User: How does a minibinder cover a helical surface where greasy side chains lie among charged and polar ones? The target is the flagellar protein FliT from Gammaproteobacteria.

Target sequence: MSVIPASFTSLVRTRRSLEKAYQSGDWESVREVDVLLGDCLNRAFDDSDRDTTVLIEELEKVLRLYANIVSTLPVQGVAADLKIGNTLQNNPPLD

Starting binder: SRKELKEIKKHLKELKKAFKNGDTEKALESAEKILEIADQYEIGRKIAAVTNAIVFLLKRDPKSPDIEKIINLLEEFVEFLEAA

Backbone model:
């Protein structure tokens, strides 16, 4: 019987949601999903049924996605290196 | 800011050294210092989430080679953020 923890499934789904929001330029969704992702990571590593090898692979994907997001937002990256998903509604780069 | 990232990187190197020396208590102390800095910023919350995973493993399987893998990923990420 395959036992894939719900915590791992949630992590993968949340990372894919972040990726879709980023690819669509939907920065409100990026900010919202970013808040959820941290909790998903902690729950996945805290799960007694976890497979740490696949979690590490997923963690690498998460961090590469954040590297891409930070690289794409140069105005925010220059002014607030640690503020991805920062303010409430719209980011200022409305051209 | 960059000053906080440099401080996190310093403690992450201390964490890695302590882990390789088998000094779990020192490794946990270094991780706590990272958490104190990282919780103050939004991207720091991702650093904190990864650091919490390291702490969790240190408490339950302190010799796991997976701990070093996670430390190395976090080092890479912090170095990227510092350069950006």
């Amino acid at each position: 019987m395959s036992v894939i923890p719900a915590s791992f499934t949630s992590l993968v789904r949340t990372r894919r949601s972040l990726e879709k929001a980023y690819q669509s330029g939907d920065w409100e969704s990026v900010r919202e999903v970013d808040v959820l992702l941290g909790d998903c990571l902690n729950r996945a590593f805290d799960d007694s049924d976890r497979d740490t090898t696949v979690l590490i692979e997923e963690l690498e994907k998460v961090l590469r996605l954040y590297a891409n997001i930070v690289s794409t937002l140069p105005v925010q990256g220059v002014a607030a290196d640690l503020k991805i998903g920062n303010t409430l509604q719209n980011n200022p780069p409305l051209d | 800011s960059r000053k906080e990232l440099k401080e996190i990187k310093k403690h992450l190197k201390e964490l890695k050294k302590a882990f390789k020396n088998g000094d779990t208590e020192k490794a946990l102390e270094s991780a706590e210092k990272i958490l104190e800095i990282a919780d103050q910023y939004e991207i720091g919350r991702k650093i904190a989430a990864v650091t919490n995973a390291i702490v969790f493993l240190l408490k339950r399987d302190p010799k796991s080679p997976d701990i070093e893998k996670i430390i190395n990923l976090l080092e890479e990420f912090v170095e990227f953020l510092e350069a950006a």

Expert: It has to bury nonpolar surface without stranding charges away from water. All structures and outcomes here are computed predictions, with no binding measurements behind them. Each candidate carries edits to the binder and is compared with the parent, the best design so far.

User: What do F56->K and D66->E do? F56 rests against target F45, D46 and R50, and D66 against target T52 and I56.

Expert: The candidate comes out ahead in the prediction and becomes the parent. In a shifted pose, K56 still touches target F45, forms a salt bridge with D46 and hydrogen-bonds to the N42 backbone. E66 adds hydrogen bonds to target T53. Both plausibly suit these polar partners, but their contributions cannot be separated.

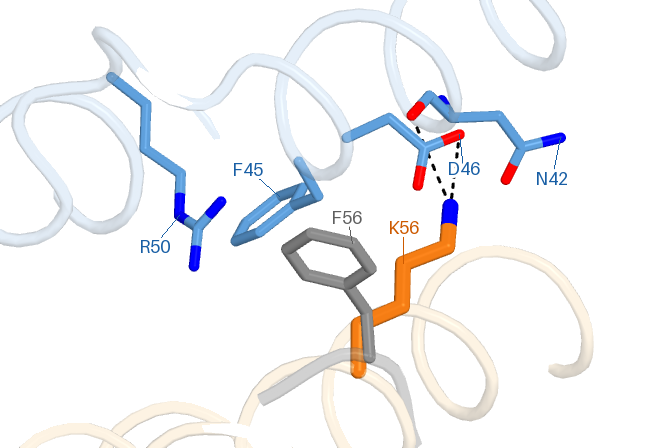
F56->K beside target N42, F45, D46 and R50, with the old side chain gray, the new orange and target residues blue. In every panel, a dashed line is a polar contact in that particular model; some don't hold up in repeat predictions, and the text doesn't count them.

User: What about V50->Y with E66->N? V50 touches target L59, while E66 bonds to target T53.

Expert: This falls far behind in the prediction, with no reliable placement of the binder. Tyrosine may crowd the interface, or the shorter, neutral asparagine may miss target T53.

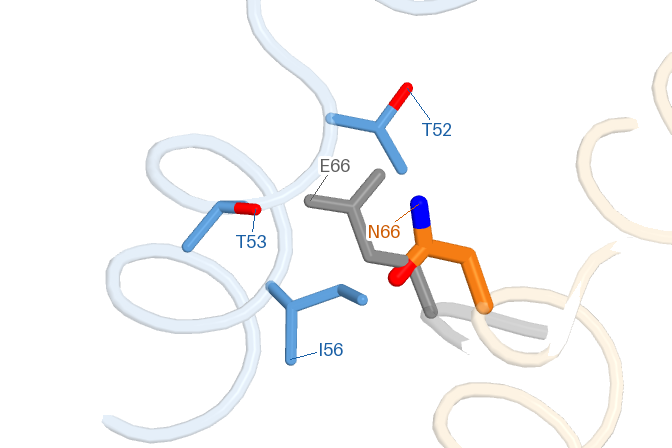
E66->N with target T52, T53 and I56.

User: And I43->A with A49->Y? In helix 3, I43 meets target K83, and A49 grazes target L41 and N42.

Expert: The prediction is about level, so the parent stays. A43 still meets target K83, and Y49 covers target G38 and L41. Binder K46 loses its hydrogen bond to target D34, perhaps offsetting the added packing.

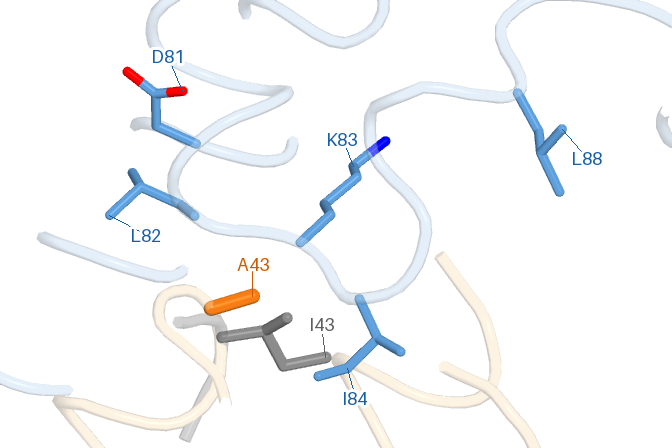
I43->A near target L82, K83 and I84.

User: How do F77->W and A84->L fare? F77 lies against target L63 and Y66, and the terminal A84 brushes target V70.

Expert: The pair underperforms in silico. W77 additionally reaches target A67 and L84 settles on target V70, but binder K46 loses its packing and hydrogen bond with target D34. Extra bulk here may disturb the fit nearby.

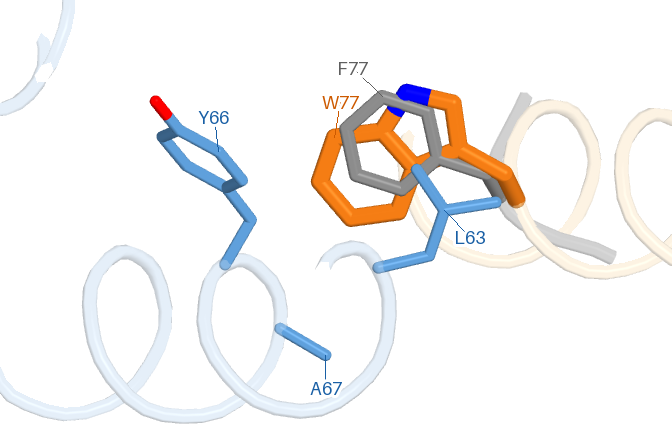
F77->W with target L63, Y66 and A67.

User: What follows from G44->M and A49->V? G44 has no consistent partner, and A49 only skims target L41 and N42.

Expert: The predicted effect is neutral, and neither edit is kept. V49 rests on target L41 while M44 finds no partner, so a little more packing here seems to matter little.

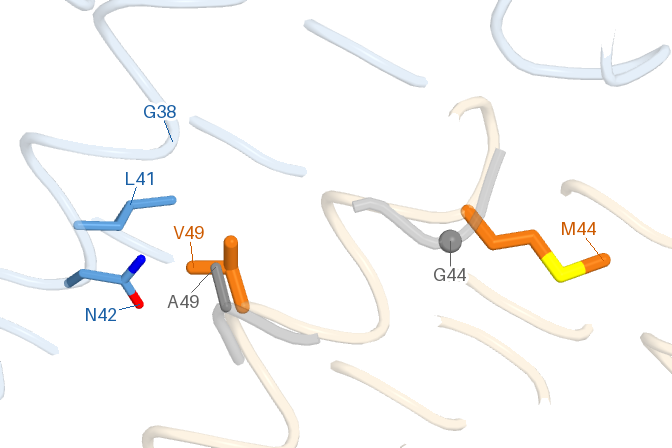
A49->V and G44->M with target G38, L41 and N42.

User: What about E66->L alone? That glutamate in helix 4 touches target T52 and I56 and hydrogen-bonds to T53.

Expert: It is expected to hurt badly, and no dependable pose emerges. Leucine's side chain cannot accept hydrogen bonds, which suggests that this position needs its carboxylate more than nonpolar packing.

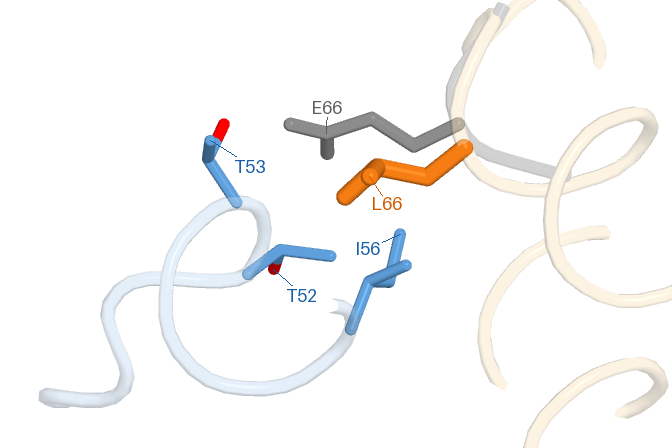
E66->L laid onto the parent's pose, with target T52, T53 and I56.

User: And A53->V, where alanine sits against target F45?

Expert: The candidate ties in silico, leaving the parent in place. V53 keeps that contact, but binder K56 leaves target F45 and binder L57 leaves target T52. Valine apparently fits at its neighbours' expense.

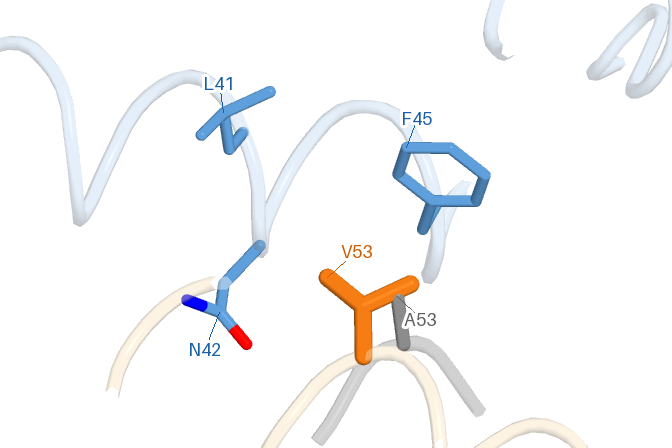
A53->V with target L41, N42 and F45.

User: What happens with R45->H and V50->L? R45 has no lasting contact, and V50 leans on target L59.

Expert: The predicted effect is strongly negative, and the binder's position becomes uncertain. Position 50 may lack room even for leucine, although the histidine could also be responsible.

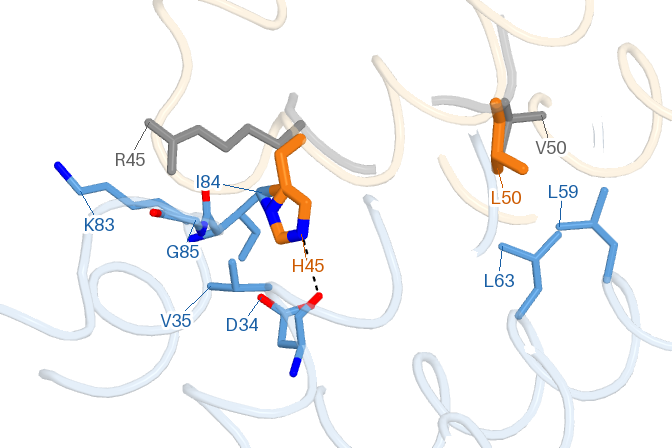
R45->H and V50->L with target residues including D34, L59 and L63.

User: How about K46->R with E66->V? K46 pairs with target D34 and touches Y66, while E66 bonds to target T53.

Expert: This underperforms severely in silico, giving no trustworthy pose. Removing the carboxylate at binder position 66 could suffice to explain it, so arginine cannot be judged separately.

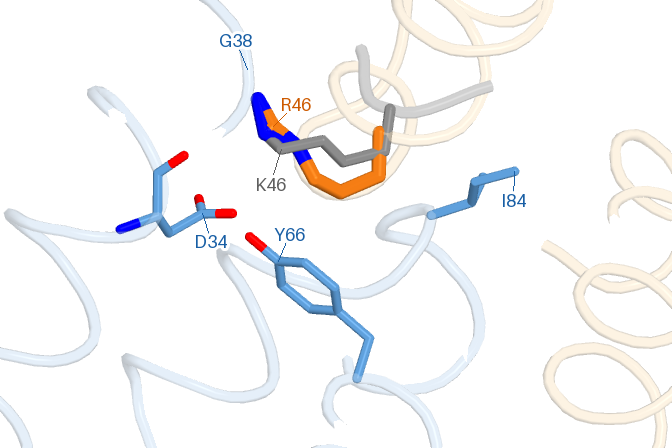
K46->R with target D34, G38, Y66 and I84.

User: What does L57->E do? This helix 3 leucine touches target T52.

Expert: The modelled interface improves, making this the parent. E57 forms a salt bridge with target R50, and binder R60 now lies against R50 too, although binder I70 loses target F45. Matching the arginine's charge is the likely benefit.

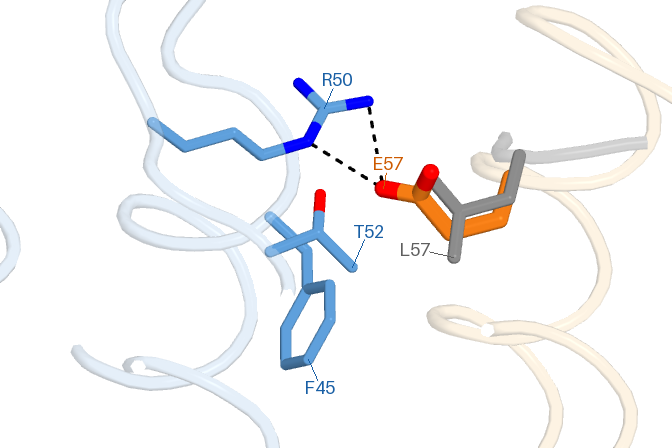
L57->E with target F45, R50 and T52.

User: And R60->V with L81->E? R60 lies along target R50 despite their like charges, and L81 covers target V70.

Expert: The modelled interface deteriorates sharply. The pose moves and neither new residue holds a contact, though binder E76 gains a salt bridge with target R64. Lost packing at both ends probably outweighs any relief from repulsion.

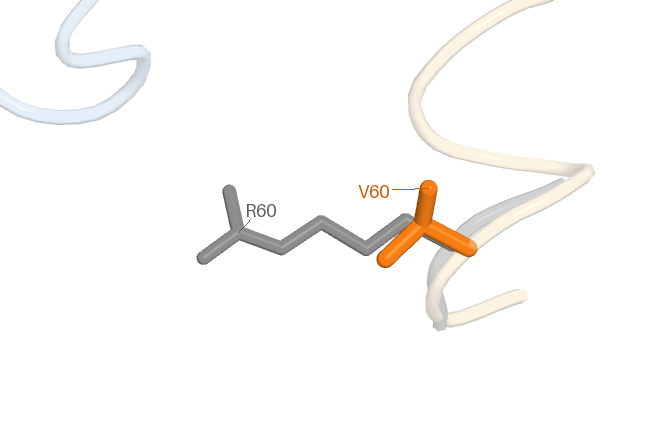
R60->V, with the parent laid onto the new pose and no target residue near enough to draw.

User: What about R2->L, in helix 1, where arginine has no regular target contact?

Expert: The prediction hardly changes, and the parent stays. L2 also lacks a partner, as expected for a position outside the interface.

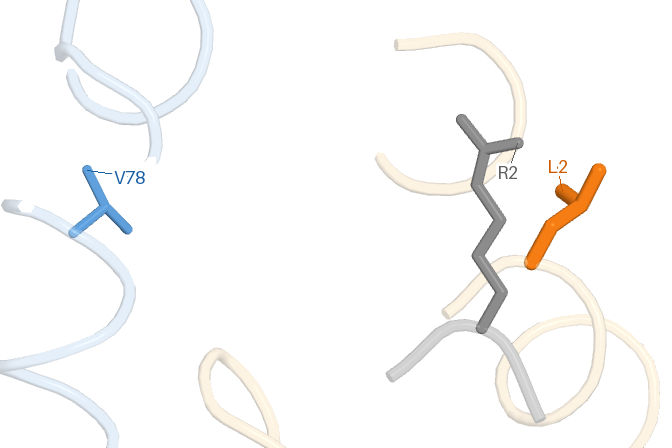
R2->L with target V78.

User: How do E57->K and I70->M fare? E57 pairs with target R50, and I70 touches target I56.

Expert: They come out far behind in the prediction. The binder shifts, with M70 still on target I56 and K57 just brushing target T52. The salt bridge disappears, as does binder R60's contact with target R50. Charge reversal is a likely cause, though methionine may contribute.

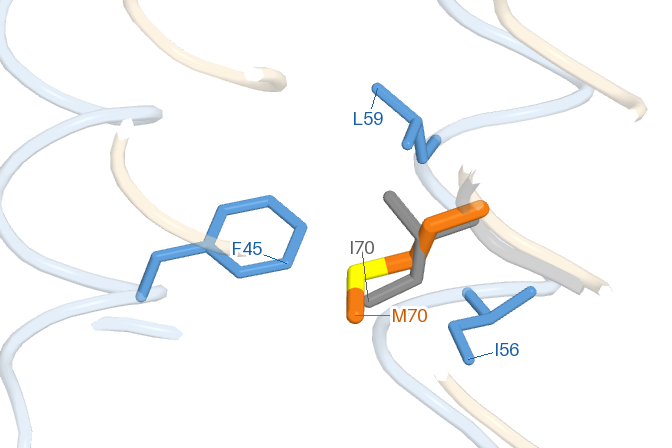
I70->M with target F45, I56 and L59.

User: What of E57->W with L73->D? E57 has that salt bridge, and L73 lies against target L59 and E60.

Expert: These edits are expected to hurt greatly, and the binder has no credible placement. Tryptophan cannot supply the negative charge, while aspartate would face a leucine and a like-charged glutamate. Either could be costly.

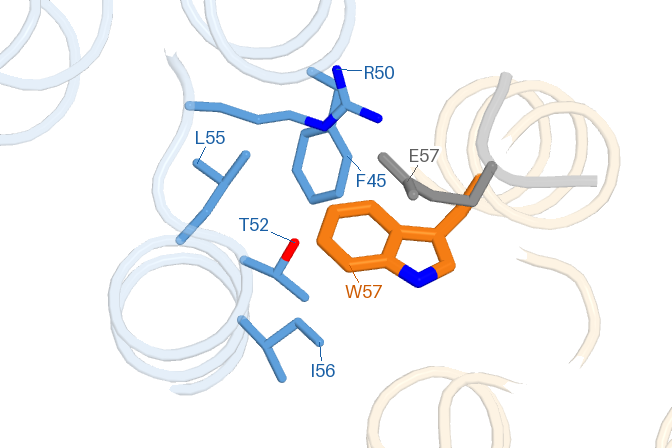
E57->W with target residues including F45, R50 and T52.

User: And R60->S alone, replacing the arginine that rests on target R50?

Expert: The predicted effect is negative. S60 hydrogen-bonds to target R50, but the packing there goes, along with binder K46's hydrogen bond to target D34. The long arginine seems worth having despite its charge.

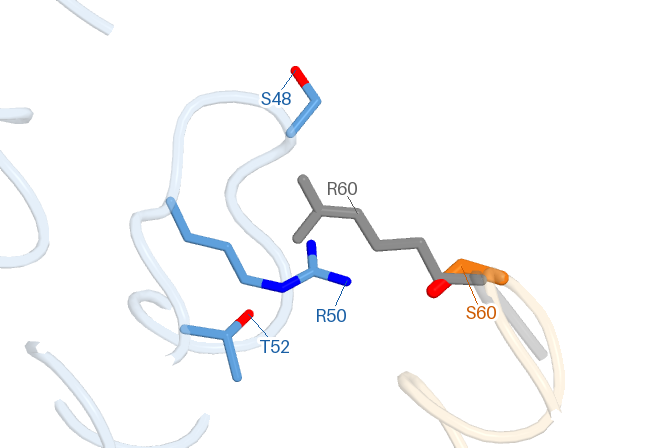
R60->S with target S48, R50 and T52.

User: What does V50->K do? In this parent, valine touches target L59 and L63.

Expert: It underperforms heavily in silico, with no reliable pose. Lysine would put a charge among leucines. Since the tyrosine and leucine candidates also fare badly, size may matter as well.

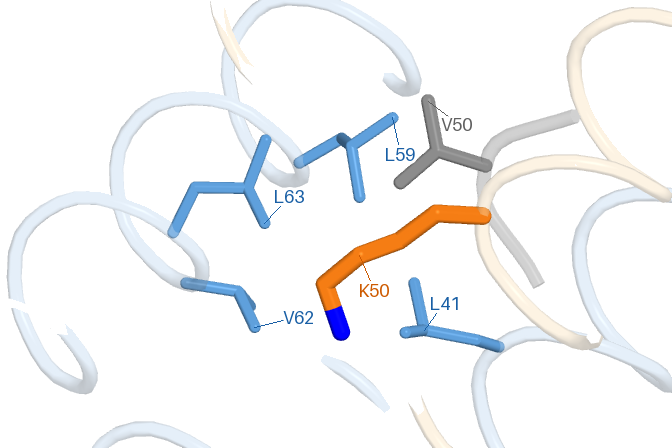
V50->K with target L41, L59, V62 and L63.

User: How about E42->P with A49->L? E42 touches target K83, and A49 scarcely reaches target L41 and N42.

Expert: This candidate outperforms the parent in silico and replaces it. The pose adjusts, placing P42 on target G85 and L49 on target G38, while binder K46 loses its hydrogen bond to the target D34 backbone. Proline may suit the start of helix 3, and leucine may fill the space above a glycine, but neither edit is tested alone.

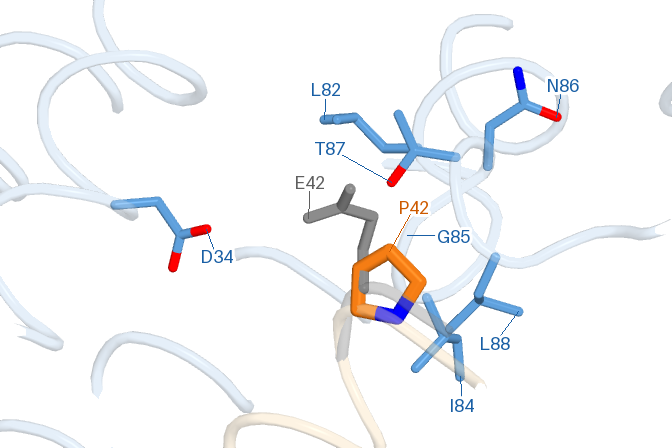
E42->P with target residues including I84, G85 and N86.

User: What about K46->Y and L73->K? K46 pairs with target D34 and touches Y66, while L73 meets target L59 and E60.

Expert: The modelled interface deteriorates greatly. In an altered pose, Y46 hydrogen-bonds to target D34 and touches V62, L63 and Y66, while K73 forms a salt bridge with target E60. Those gains do not explain the result. The cost may lie in position 73 leaving target L59 and binder F80 leaving target V70.

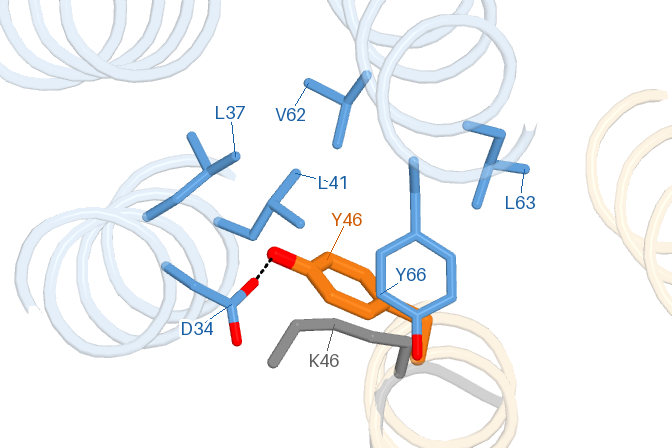
K46->Y with target residues including D34, V62, L63 and Y66.

User: And L49->K with R60->V? L49 covers target G38, and R60 lies on target R50.

Expert: The prediction puts this far behind. The binder moves, K49 touches target G38 and N42, and V60 has no partner. Shortening position 60 again accompanies a setback, though lysine may share the blame.

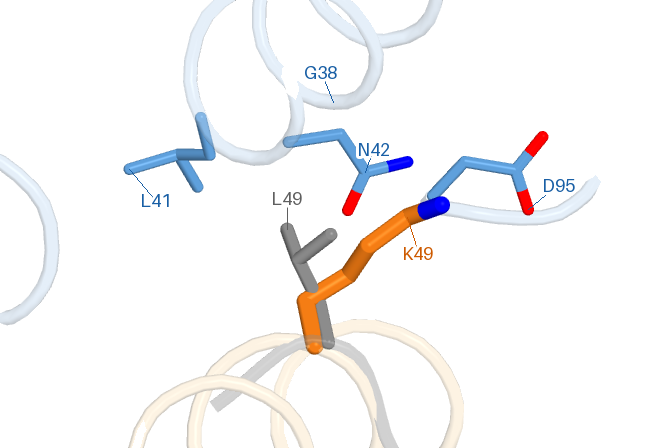
L49->K with target residues including G38, L41 and N42.

User: Which design ranks highest overall?

Expert: The one carrying E42->P, A49->L, F56->K, L57->E and D66->E. It comes out far ahead of the start in the prediction, with a confidently modelled interface.

Final binder: SRKELKEIKKHLKELKKAFKNGDTEKALESAEKILEIADQYPIGRKIALVTNAIVKELKRDPKSPEIEKIINLLEEFVEFLEAA

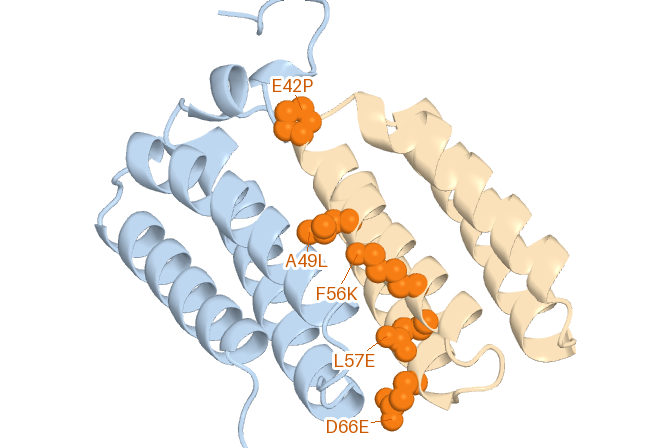
The final complex, with the target pale blue, the binder pale orange and side chains that differ from the start as orange spheres.

User: What does this target want from a binder?

Expert: The predictions favor a nonpolar core on binder helices 3 and 4. Compact V50 faces target L59 and L63, and alanine or valine at 53 faces target F45. Binder I70, L73, F77, F80 and L81 cover the target helix from I56 to V70.

Around that core, they favor matched polar groups: binder K46 with target D34, K56 with target D46, E57 with target R50, and E66 with target T53. The long binder R60 is preferred, and P42 and L49 are favored as a pair.

They argue against lysine at binder position 50, removing the carboxylate at 66 and shortening 60. Less certainly, because the edits come in pairs, they disfavor other large residues at 50, losing the acid at 57, adding charge at 73 or 81, and adding bulk at 77 and 84.